Changes to a minibinder against threonylcarbamoyl-AMP synthase

The target was a bacterial threonylcarbamoyl-AMP synthase.

Target sequence: MLTEVINCENSIDKDGIKRAAELLREGKLVVIPTETVYGLAANALDEKAVANIFTAKGRPQDNPLIVHVASKDWLPRYAAEIPESAKKLMDAFWPGPLTIILKKLPVIPSIVSAGLDTAGFRCPSHPIAHAIIEEAGIPLAAPSANLSGKPSPTLASHVLQDLDGRVSAVVDGGSCGVGVESTVITLADGHPRILRPGGVTPEQIKDVLGEVFIDRAVTHKVSMGEIVASPGMKYKHYAPKAHVSIINAPLDKMAEFVNERAKDGVAVLCFEGEQNRFNVQCVTYGQSDDGASQAQRLFDALRELDEIGAKTVYARCPSLDGIGLAVYNRLLRAAGFEIFNL

Starting binder sequence: MLEIDMEFVKQLETDNEDVIERNVFELELETDNGTFYAKLHLFVYKNDDGQKYLDLEFEDKDDDDDDDDEEDYKKALKEAKRVMYLLFYDDF

Co-folded model of the target and the binder:
């Protein structure tokens, strides 16, 4: 099939919005920009359309999708038993990069939730995503718009590299401002618990709710950091073709380590201004003291490593403060949990 | 609340040409109602376009002598699978 590109990079194209919404109502796949990453969207109420998401991505059907709505006012149509904590989170962070796991109503088909009685709900803040959802009048099921295992797309060019010919349309809204996937929080157990870090930080959630717990698998930093060179953590997401390792060390020690190993095919993933410390090719991912710049840049930088032909990559380790936790979480997955502590 | 500790056990030989790797992890699932142990199989498949993807399967427990814990165990496995997909795979 031919993939239509709808250009909204410089302005919201009213006709483009209507076209994307029409395709979604017809049960077609449309890639839409969000503040986080590009999403591969389908009508969440259409089981056949949702099944096509899994086929296009090569995603296992037991891995649930997130339901996107145009405002919190839609939520009572699709979710049940909405707790006061969810209302506080929506008031504070919706629209925005926060996904809330709640009990779903039966109108959301089982294929969306992978047979679970809960689903993730999100209200994106990107004006193009909002306009498309509002115009279509339907909730959208959407994972990231990459082939499974590749870095998540933050540019329409990433989407076309992966999905050209597999989707009906791509709406080009330019670069995604946040750059990493949404924070995922569950309230289904009656206590707020972060399952995935993202742009809404644990500190921000705690300020609103008074408490927040972080799932141990997400923040089990010492165990994951101790898995250096563990063969059990070979599988990667967000990964380039290159072998990526995180170097947890001061810049001077990392520079010494890398320069001793300099040869063709070795590259560094570093922060702005650090490139002259290394005797190999460098790709940067933001500024050392700015986690938001790192998040915005990370996935594009990971794809850039393949464009320069890198085979072995040593990555500077981000700070875990604020959004840095999300940056670390994604980089760790891209590196297959391989960390060298120097 | 569910807390998960994970340890790599081994890589198994695959019988299926579409399955590139099969890895076994042991999970310790700490819950409000007790601690459970489960083995998680992580499969790597290759589709017709040559792209890799993951699938997660828990080993069946062939133990039917404690019905009171079985419902808590099944609940823990369902929640653990969601968490393990967030750990190993792309976003929802």
């Amino acid at each position: 099939m031919l993939t239509e590109v709808i250009n909204c990079e410089n302005s919201i194209d009213k006709d483009g919005i209507k076209r994307a919404a029409e395709l979604l109502r017809e049960g077609k796949l449309v890639v839409i920009p969000t503040e986080t990453v590009y999403g591969l969207a389908a009508n969440a109420l259409d089981e056949k359309a949702v099944a096509n998401i899994f086929t296009a991505k090569g995603r296992p059907q037991d891995n649930p999708l997130i339901v996107h709505v145009a405002s919190k006012d839609w939520l009572p149509r699709y979710a049940a038993e909405i707790p006061e904590s969810a209302k506080k989170l929506m008031d504070a962070f919706w629209p925005g990069p926060l996904t809330i796991i709640l009990k779903k109503l039966p109108v959301i088909p089982s294929i969306v939730s992978a047979g679970l009685d809960t689903a993730g709900f999100r209200c994106p803040s990107h004006p193009i995503a909002h306009a498309i959802i509002e115009e279509a009048g339907i909730p959208l099921a959407a994972p990231s718009a990459n082939l499974s295992g590749k870095p998540s797309p933050t540019l329409a060019s990433h989407v076309l590299q992966d999905l050209d010919g597999r989707v009906s349309a791509v709406v080009d809204g330019g670069s995604c401002g946040v750059g990493v996937e949404s924070t995922v929080i569950t309230l289904a157990d009656g206590h707020p618990r972060i399952l995935r870090p993202g742009g809404v930080t644990p500190e921000q959630i705690k300020d609103v709710l008074g408490e927040v717990f972080i799932d141990r698998a997400v923040t089990h930093k010492v165990s994951m950091g101790e898995i250096v060179a563990s063969p059990g953590m070979k599988y990667k997401h967000y990964a380039p073709k290159a072998h990526v390792s995180i170097i947890n060390a001061p810049l001077d020690k990392m520079a010494e380590f890398v320069n001793e190993r300099a040869k063709d095919g070795v590259a560094v993933l570093c922060f702005e201004g650090e490139q002259n410390r290394f005797n190999v090719q460098c790709v940067t991912y933001g500024q050392s003291d700015d986690g938001a710049s790192q998040a915005q840049r990370l996935f594009d930088a990971l794809r850039e490593l393949d464009e320069i032909g890198a085979k072995t990559v040593y990555a500077r380790c981000p700070s875990l403060d604020g959004i840095g936790l999300a940056v670390y979480n994604r980089l760790l997955r891209a590196a297959g949990f391989e960390i060298f502590n120097l | 609340m569910l807390e998960i500790d994970m340890e790599f056990v081994k890589q198994l030989e695959t019988d299926n040409e579409d399955v590139i790797e099969r890895n076994v992890f042991e999970l310790e699932l700490e819950t409000d109602n007790g601690t459970f142990y489960a083995k998680l199989h992580l499969f790597v498949y290759k589709n017709d376009d040559g792209q890799k993807y993951l699938d997660l399967e828990f080993e069946d427990k062939d133990d039917d002598d404690d019905d009171d814990d079985e419902e808590d165990y099944k609940k823990a496995l369902k929640e653990a699978k969601r968490v393990m997909y967030l750990l190993f795979y792309d976003d929802f």

All structures and binding effects described here were computed, and none was measured.

The first step changed the binder by F8H+E79Q, and the design ranked worse. F8, on the first strand, had rested against target G232, while E79, on the helix, had formed a salt bridge with target R193. Histidine is more polar than phenylalanine, and glutamine lacks the charge for a salt bridge, so either could have mattered. The variant could not be placed reliably on the target, and the starting design remained the current lead.

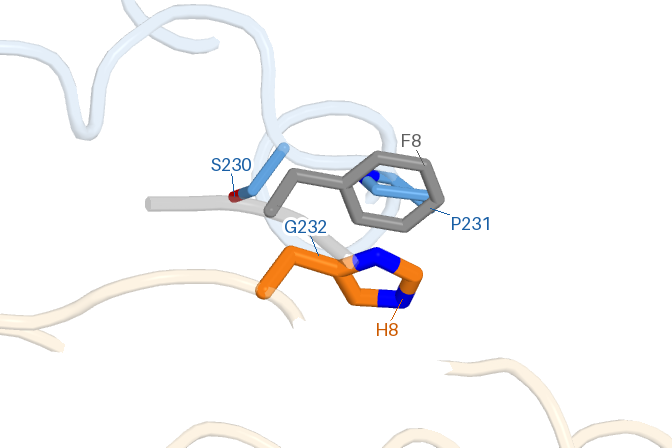
F8H near target S230, P231 and G232, with the old side chain in gray, the new one in orange and target residues in blue. In every panel, a dashed line is a polar contact in that particular model; only those that persist from model to model count as bonds in the text.

With F88N+F92M, predicted binding was reduced. F88, at the end of the helix, had lain against target M233 and made a backbone hydrogen bond to target H237. F92, the binder's terminal residue, had only grazed target I66, A142, P143 and R196. Losing a nonpolar ring at 88 was a plausible cost, but the variant's position was too uncertain to tell.

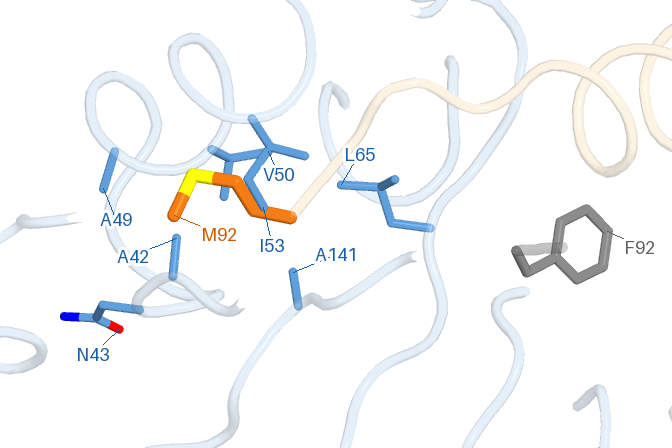
F92M, overlaid on the earlier design's pose, with target residues including A42, I53, L65 and A141.

F8I+F88H made the modelled interaction far weaker. Both phenylalanines had met the same target loop, at G232 and M233. Branched isoleucine and polar histidine may have been poor substitutes for their flat, nonpolar faces, although no dependable model of the complex emerged and the effects could not be separated.

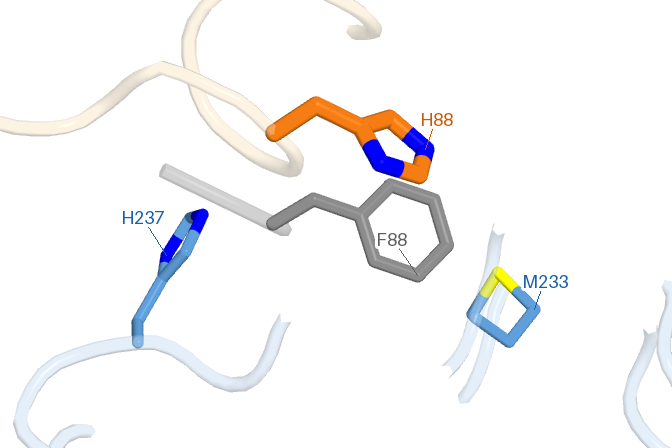
F88H with target M233 and H237.

E79M+D91A left predicted binding essentially unchanged. M79 traded the salt bridge with target R193 for contact with target T186. In the binder's tail, D91 had hydrogen-bonded to target S144 while sitting near the like charge of target E181; A91 instead made a backbone hydrogen bond to target R196. Binder M6 also gained contacts with target V222 and S223. Gains and losses may have balanced, and the pair was not kept.

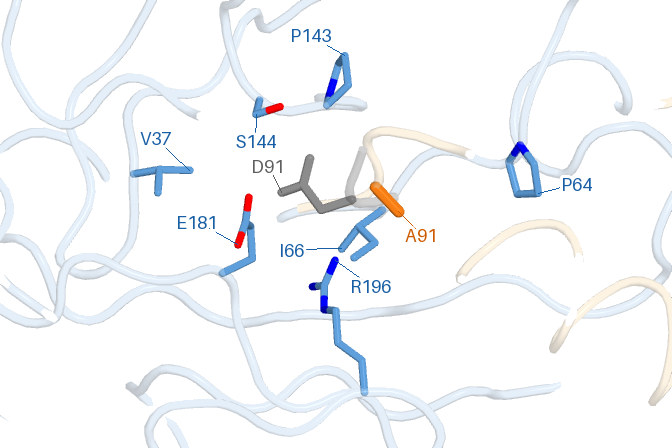
D91A with target residues including P143, S144, E181 and R196.

The calculation strongly disfavored F25S+Y85E. F25, on the second strand, had touched target M233. Y85, on the helix, had lain along target P60, D62 and N63 and hydrogen-bonded to D62. Serine removed much of the nonpolar surface at 25, and glutamate would have brought a negative charge near that target aspartate. Both were likely liabilities, but the variant had no trustworthy placement to check them against.

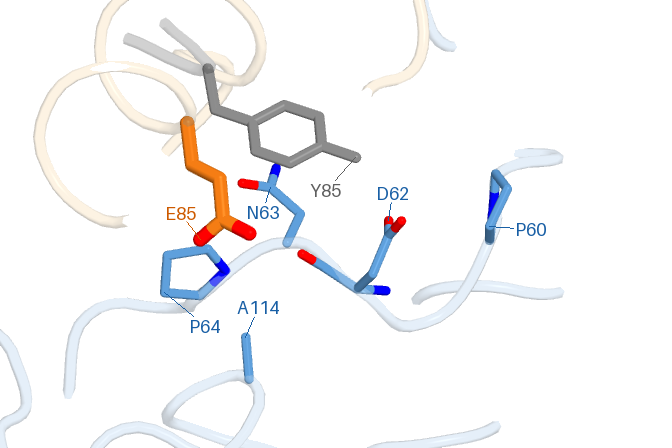
Y85E with target P60, D62, N63, P64 and A114.

E79W+V83F was predicted to bind more weakly. These helix changes replaced the salt-bridge partner of target R193 and a valine that had only skimmed target L195, D215 and A217. Since E79M+D91A had given up the same bridge at no net cost, crowding by the large rings was a plausible explanation. The binding geometry remained unresolved.

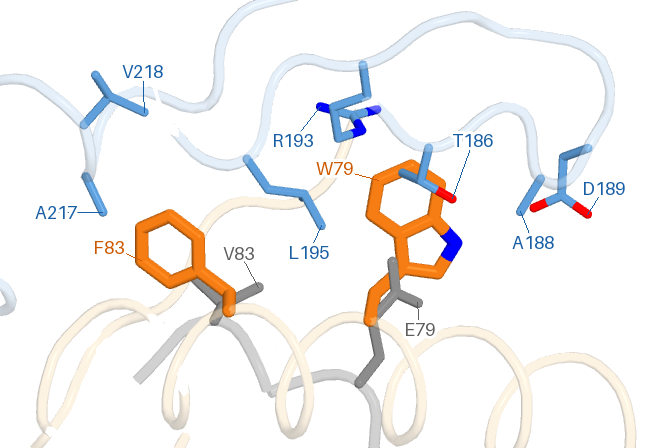
E79W+V83F with target residues including T186, R193, L195 and A217.

After L56M+L86D, the design ranked far worse and could not be positioned with confidence. L56, on the fourth strand, had hardly reached target D62, whereas L86, on the helix, had nestled against target L195 and R196. L86D was the likelier cause, because a short, charged side chain is a poor match for a leucine surface even with an arginine nearby. It was not tested alone.

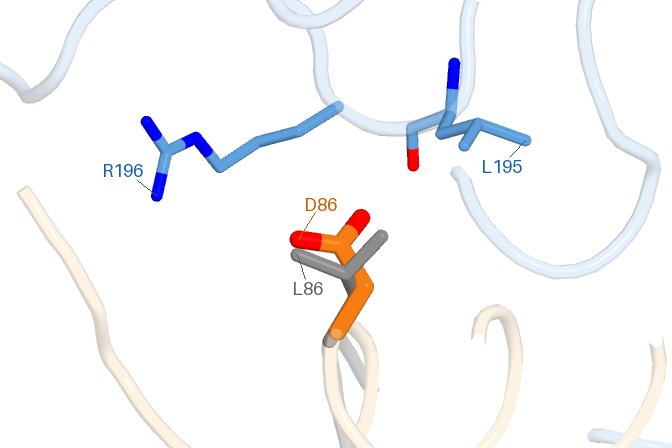
L86D with target L195 and R196.

L2Y improved predicted binding and became the current lead. Its own contacts did not explain why: on the first strand, leucine had brushed target R193 and D215, and tyrosine added only a faint touch of target D189. The gains lay elsewhere. Binder D5 met target R216, and binder D90 formed a salt bridge with target R196 and a backbone hydrogen bond to target Y238, which suggested an indirect effect on how the binder sat.

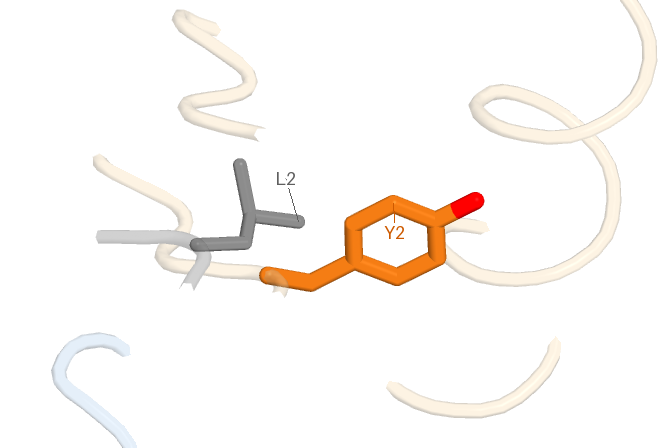
L2Y, with no target residue close enough to be drawn.

The next step, F8T, weakened the modelled interaction. Phenylalanine had reached target G232, but threonine held no consistent contact with the target. Hydrogen bonds in the binder's tail also rearranged, with the backbone bond to target R196 passing from F92 to D91. This single change suggested that position 8 benefited from a large ring, consistent with the earlier pairs containing histidine and isoleucine.

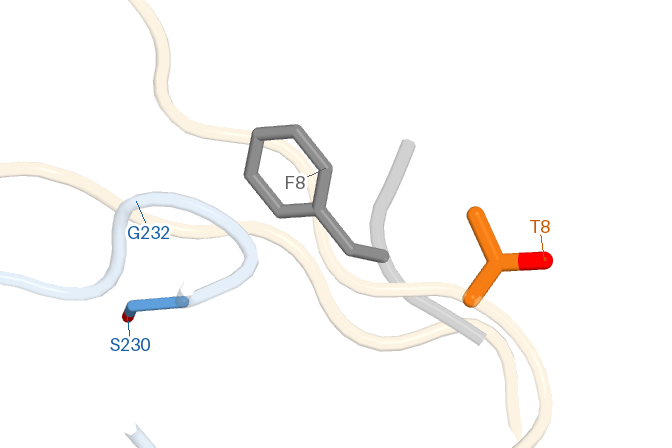
F8T with target S230 and G232.

N23R ranked about level with the current lead. On the second strand, asparagine had scarcely touched target G232, while the longer arginine hydrogen-bonded to target S230 and the backbone of P231 and leaned on target M233. However, binder F25 lost its own contact with M233, and binder F92 lost target V37 and H68. The new contacts appeared to be offset by these losses, and the change was dropped.

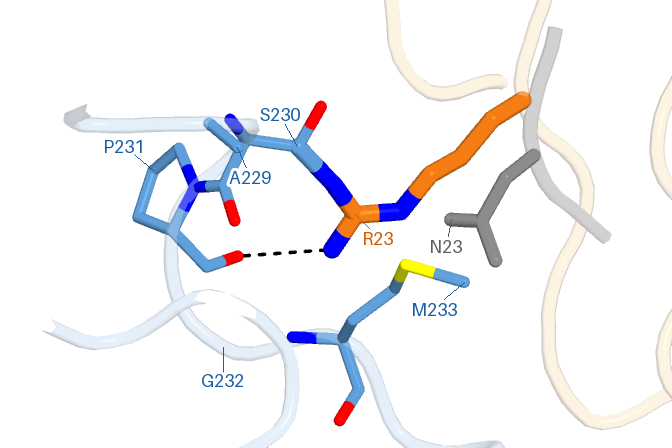
N23R with the target loop from A229 to M233.

For Y85F+F92Q, predicted binding was reduced. Without its hydroxyl, residue 85 no longer hydrogen-bonded to target D62, and the ring lay against target P64, A114 and L116 instead. In the current lead, F92 occupied a pocket formed by target V37, G39, H68, A142, P143 and S144; Q92 retained only the backbone hydrogen bond to target R196. The whole binder also shifted, and its E3 and D5 lost contacts with target R216. Either change could have been responsible.

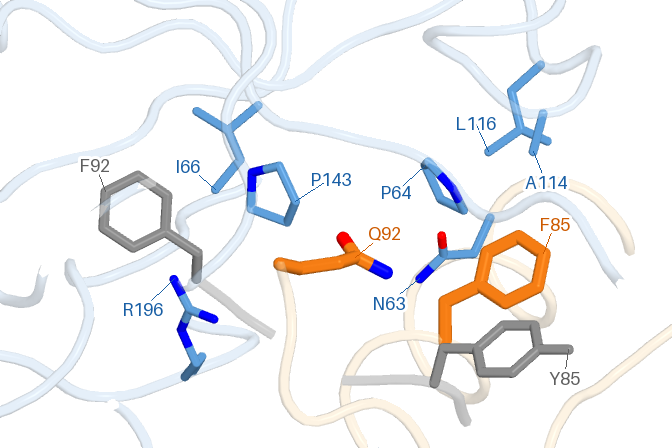
Y85F+F92Q with target residues including N63, P64, L116, P143 and R196.

N23R+K78L was predicted to bind far more weakly and yielded no reliable arrangement of the complex. Because N23R alone had been neutral, the loss pointed to K78L, by itself or in combination. K78, on the helix, had rested against target L116. Leucine might seem a natural partner there, but lysine offers a longer, flexible chain with a charged tip that can stay in water, which may have suited the site better.

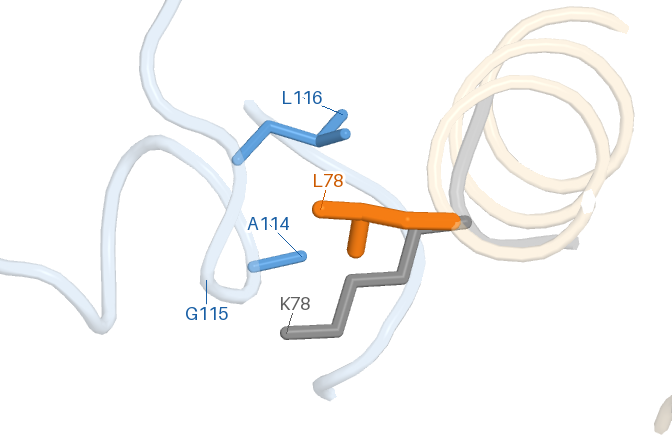
K78L, overlaid on the earlier design's pose, with target A114, G115 and L116.

F88T+F92N was disfavored by the calculation. F88 had by then been lying against target Y235, whereas T88 only grazed target H237. N92 hydrogen-bonded to target T36, V37, R122 and S182, showing that the pocket could offer polar partners. Meanwhile, binder Y89 lost its contacts with target P60 and S148. Losses around 88 and 89 may have outweighed the new hydrogen bonds.

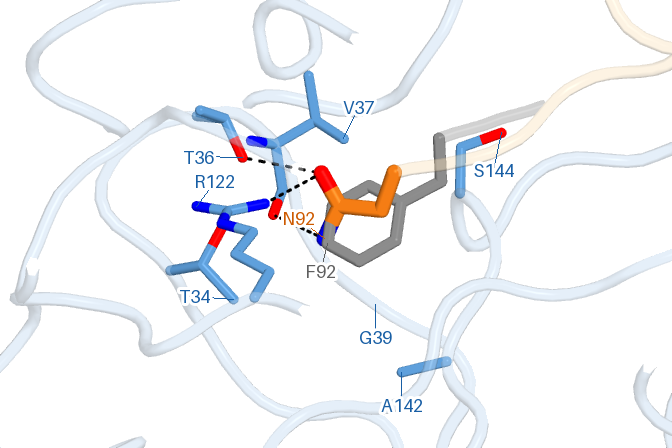
F92N with target residues including T36, V37, R122 and S144.

The modelled interaction became far weaker with Y2M+I4N. Both first-strand residues had been marginal contacts, Y2 with target D189, R193 and D215, and I4 with target R216 and A217. Such light contacts did not account for so large a loss, and the variant's placement was uncertain. Asparagine favors strands less than isoleucine does, so the binder's own structure may have suffered.

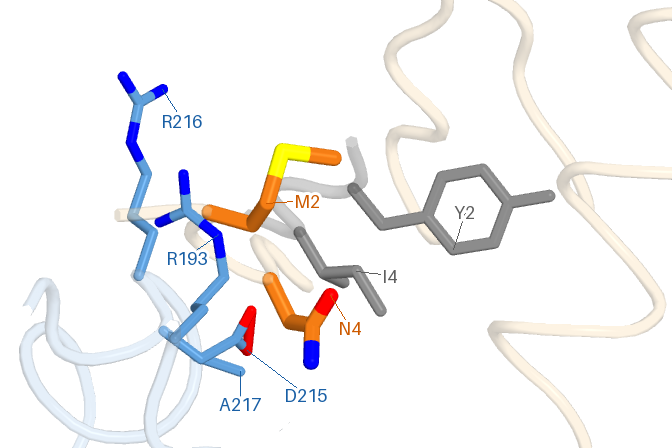
Y2M+I4N, overlaid on the earlier design's pose, with target R193, D215, R216 and A217.

K52E+F92E was predicted to bind more tightly, and both changes joined L2Y in the current lead. Position 52, on the fourth strand, stayed in only light contact near target S148. E92 exchanged much of the phenylalanine's nonpolar contact for salt bridges with target R122 and R196 and hydrogen bonds to target S182. A carboxylate could pair with these arginines as methionine, glutamine and asparagine could not. That made F92E the likelier contributor, though no variant isolated it.

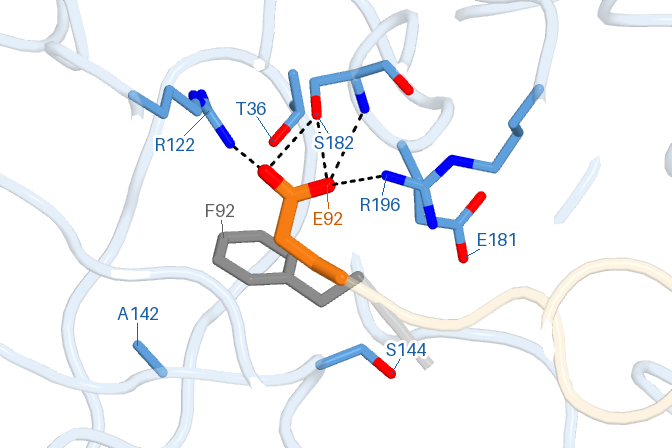
F92E with target residues including R122, S144, E181, S182 and R196.

With E3I+M6F the design ranked better, and this first-strand pair was carried forward. I3 gave up the glutamate's salt bridge with target R216 and settled against target A217. M6 had just reached target V228, while F6 spread across target A217, K221, I227 and V228 and made a backbone hydrogen bond to K221. Binder K75 also gained a salt bridge with target D117, as binder D90 lost one with target R333. The broader nonpolar contact plausibly repaid the lost charge pairs.

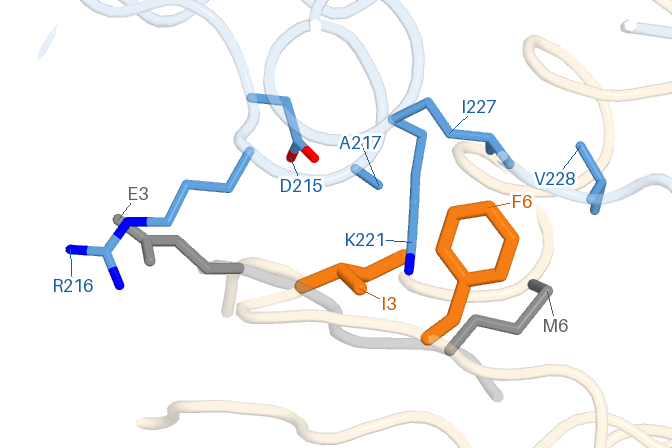
E3I+M6F with target residues including R216, A217, K221, I227 and V228.

The calculation favored F8Y+D49E, which became the current lead. F8 had been resting on target S230, and Y8 lay against target A229, preserving a large ring at this position. Loop residue D49 no longer held its starting salt bridge with target R166, and E49 restored it, perhaps through its longer reach. Binder D5 and F6 also gained hydrogen bonds to target H220, while F6 lost its bond to target K221. The benefit could not be assigned to either change alone.

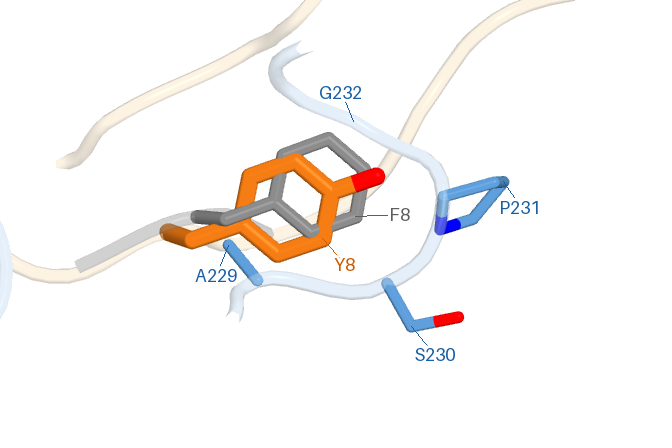
F8Y with target A229, S230, P231 and G232.

The best design overall carried L2Y+E3I+M6F+F8Y+D49E+K52E+F92E. It ranked far better than the starting design, and its interface was predicted with confidence.

Final binder sequence: MYIIDFEYVKQLETDNEDVIERNVFELELETDNGTFYAKLHLFVYKNDEGQEYLDLEFEDKDDDDDDDDEEDYKKALKEAKRVMYLLFYDDE

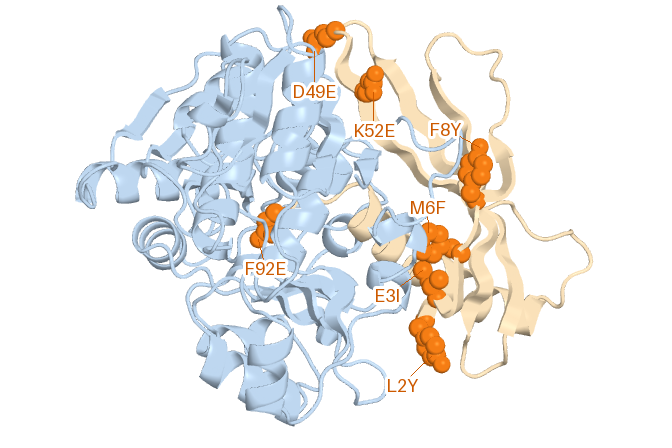
The final complex, with the target in pale blue, the binder in pale orange and side chains that differ from the start as orange spheres.

Against this target, the predictions favored an acidic binder tail. E92 paired with target R122 and R196, D90 with target R196 and R330, and D91 with target K57 and R59, although alanine at 91 was tolerated in one pair. Binder E49 supplied another acid, for target R166.

They also favored nonpolar and aromatic side chains on the first strand: I3 and F6 near target A217, and a large ring at 8 beside the target loop from A229 to G232. Binder Y2 helped despite little direct contact. Along the helix, the favored design kept K78 against target L116, K81 and the hydroxyl of Y85 for target D62, R82 for target T118, and a nonpolar L86 for target L195 and R196. Binder F25 covered target M233, and Y89 lay against target R59, P60 and S148.

The predictions argued against a small polar residue at binder position 8 and against leucine at 78. With less certainty, since these changes came in pairs, they disfavored acids at 85 or 86, polar replacements for I4, F25 or F88, and large rings at 79 and 83 together. Added hydrogen bonds, as at 23, brought no predicted gain when existing contacts were lost alongside them.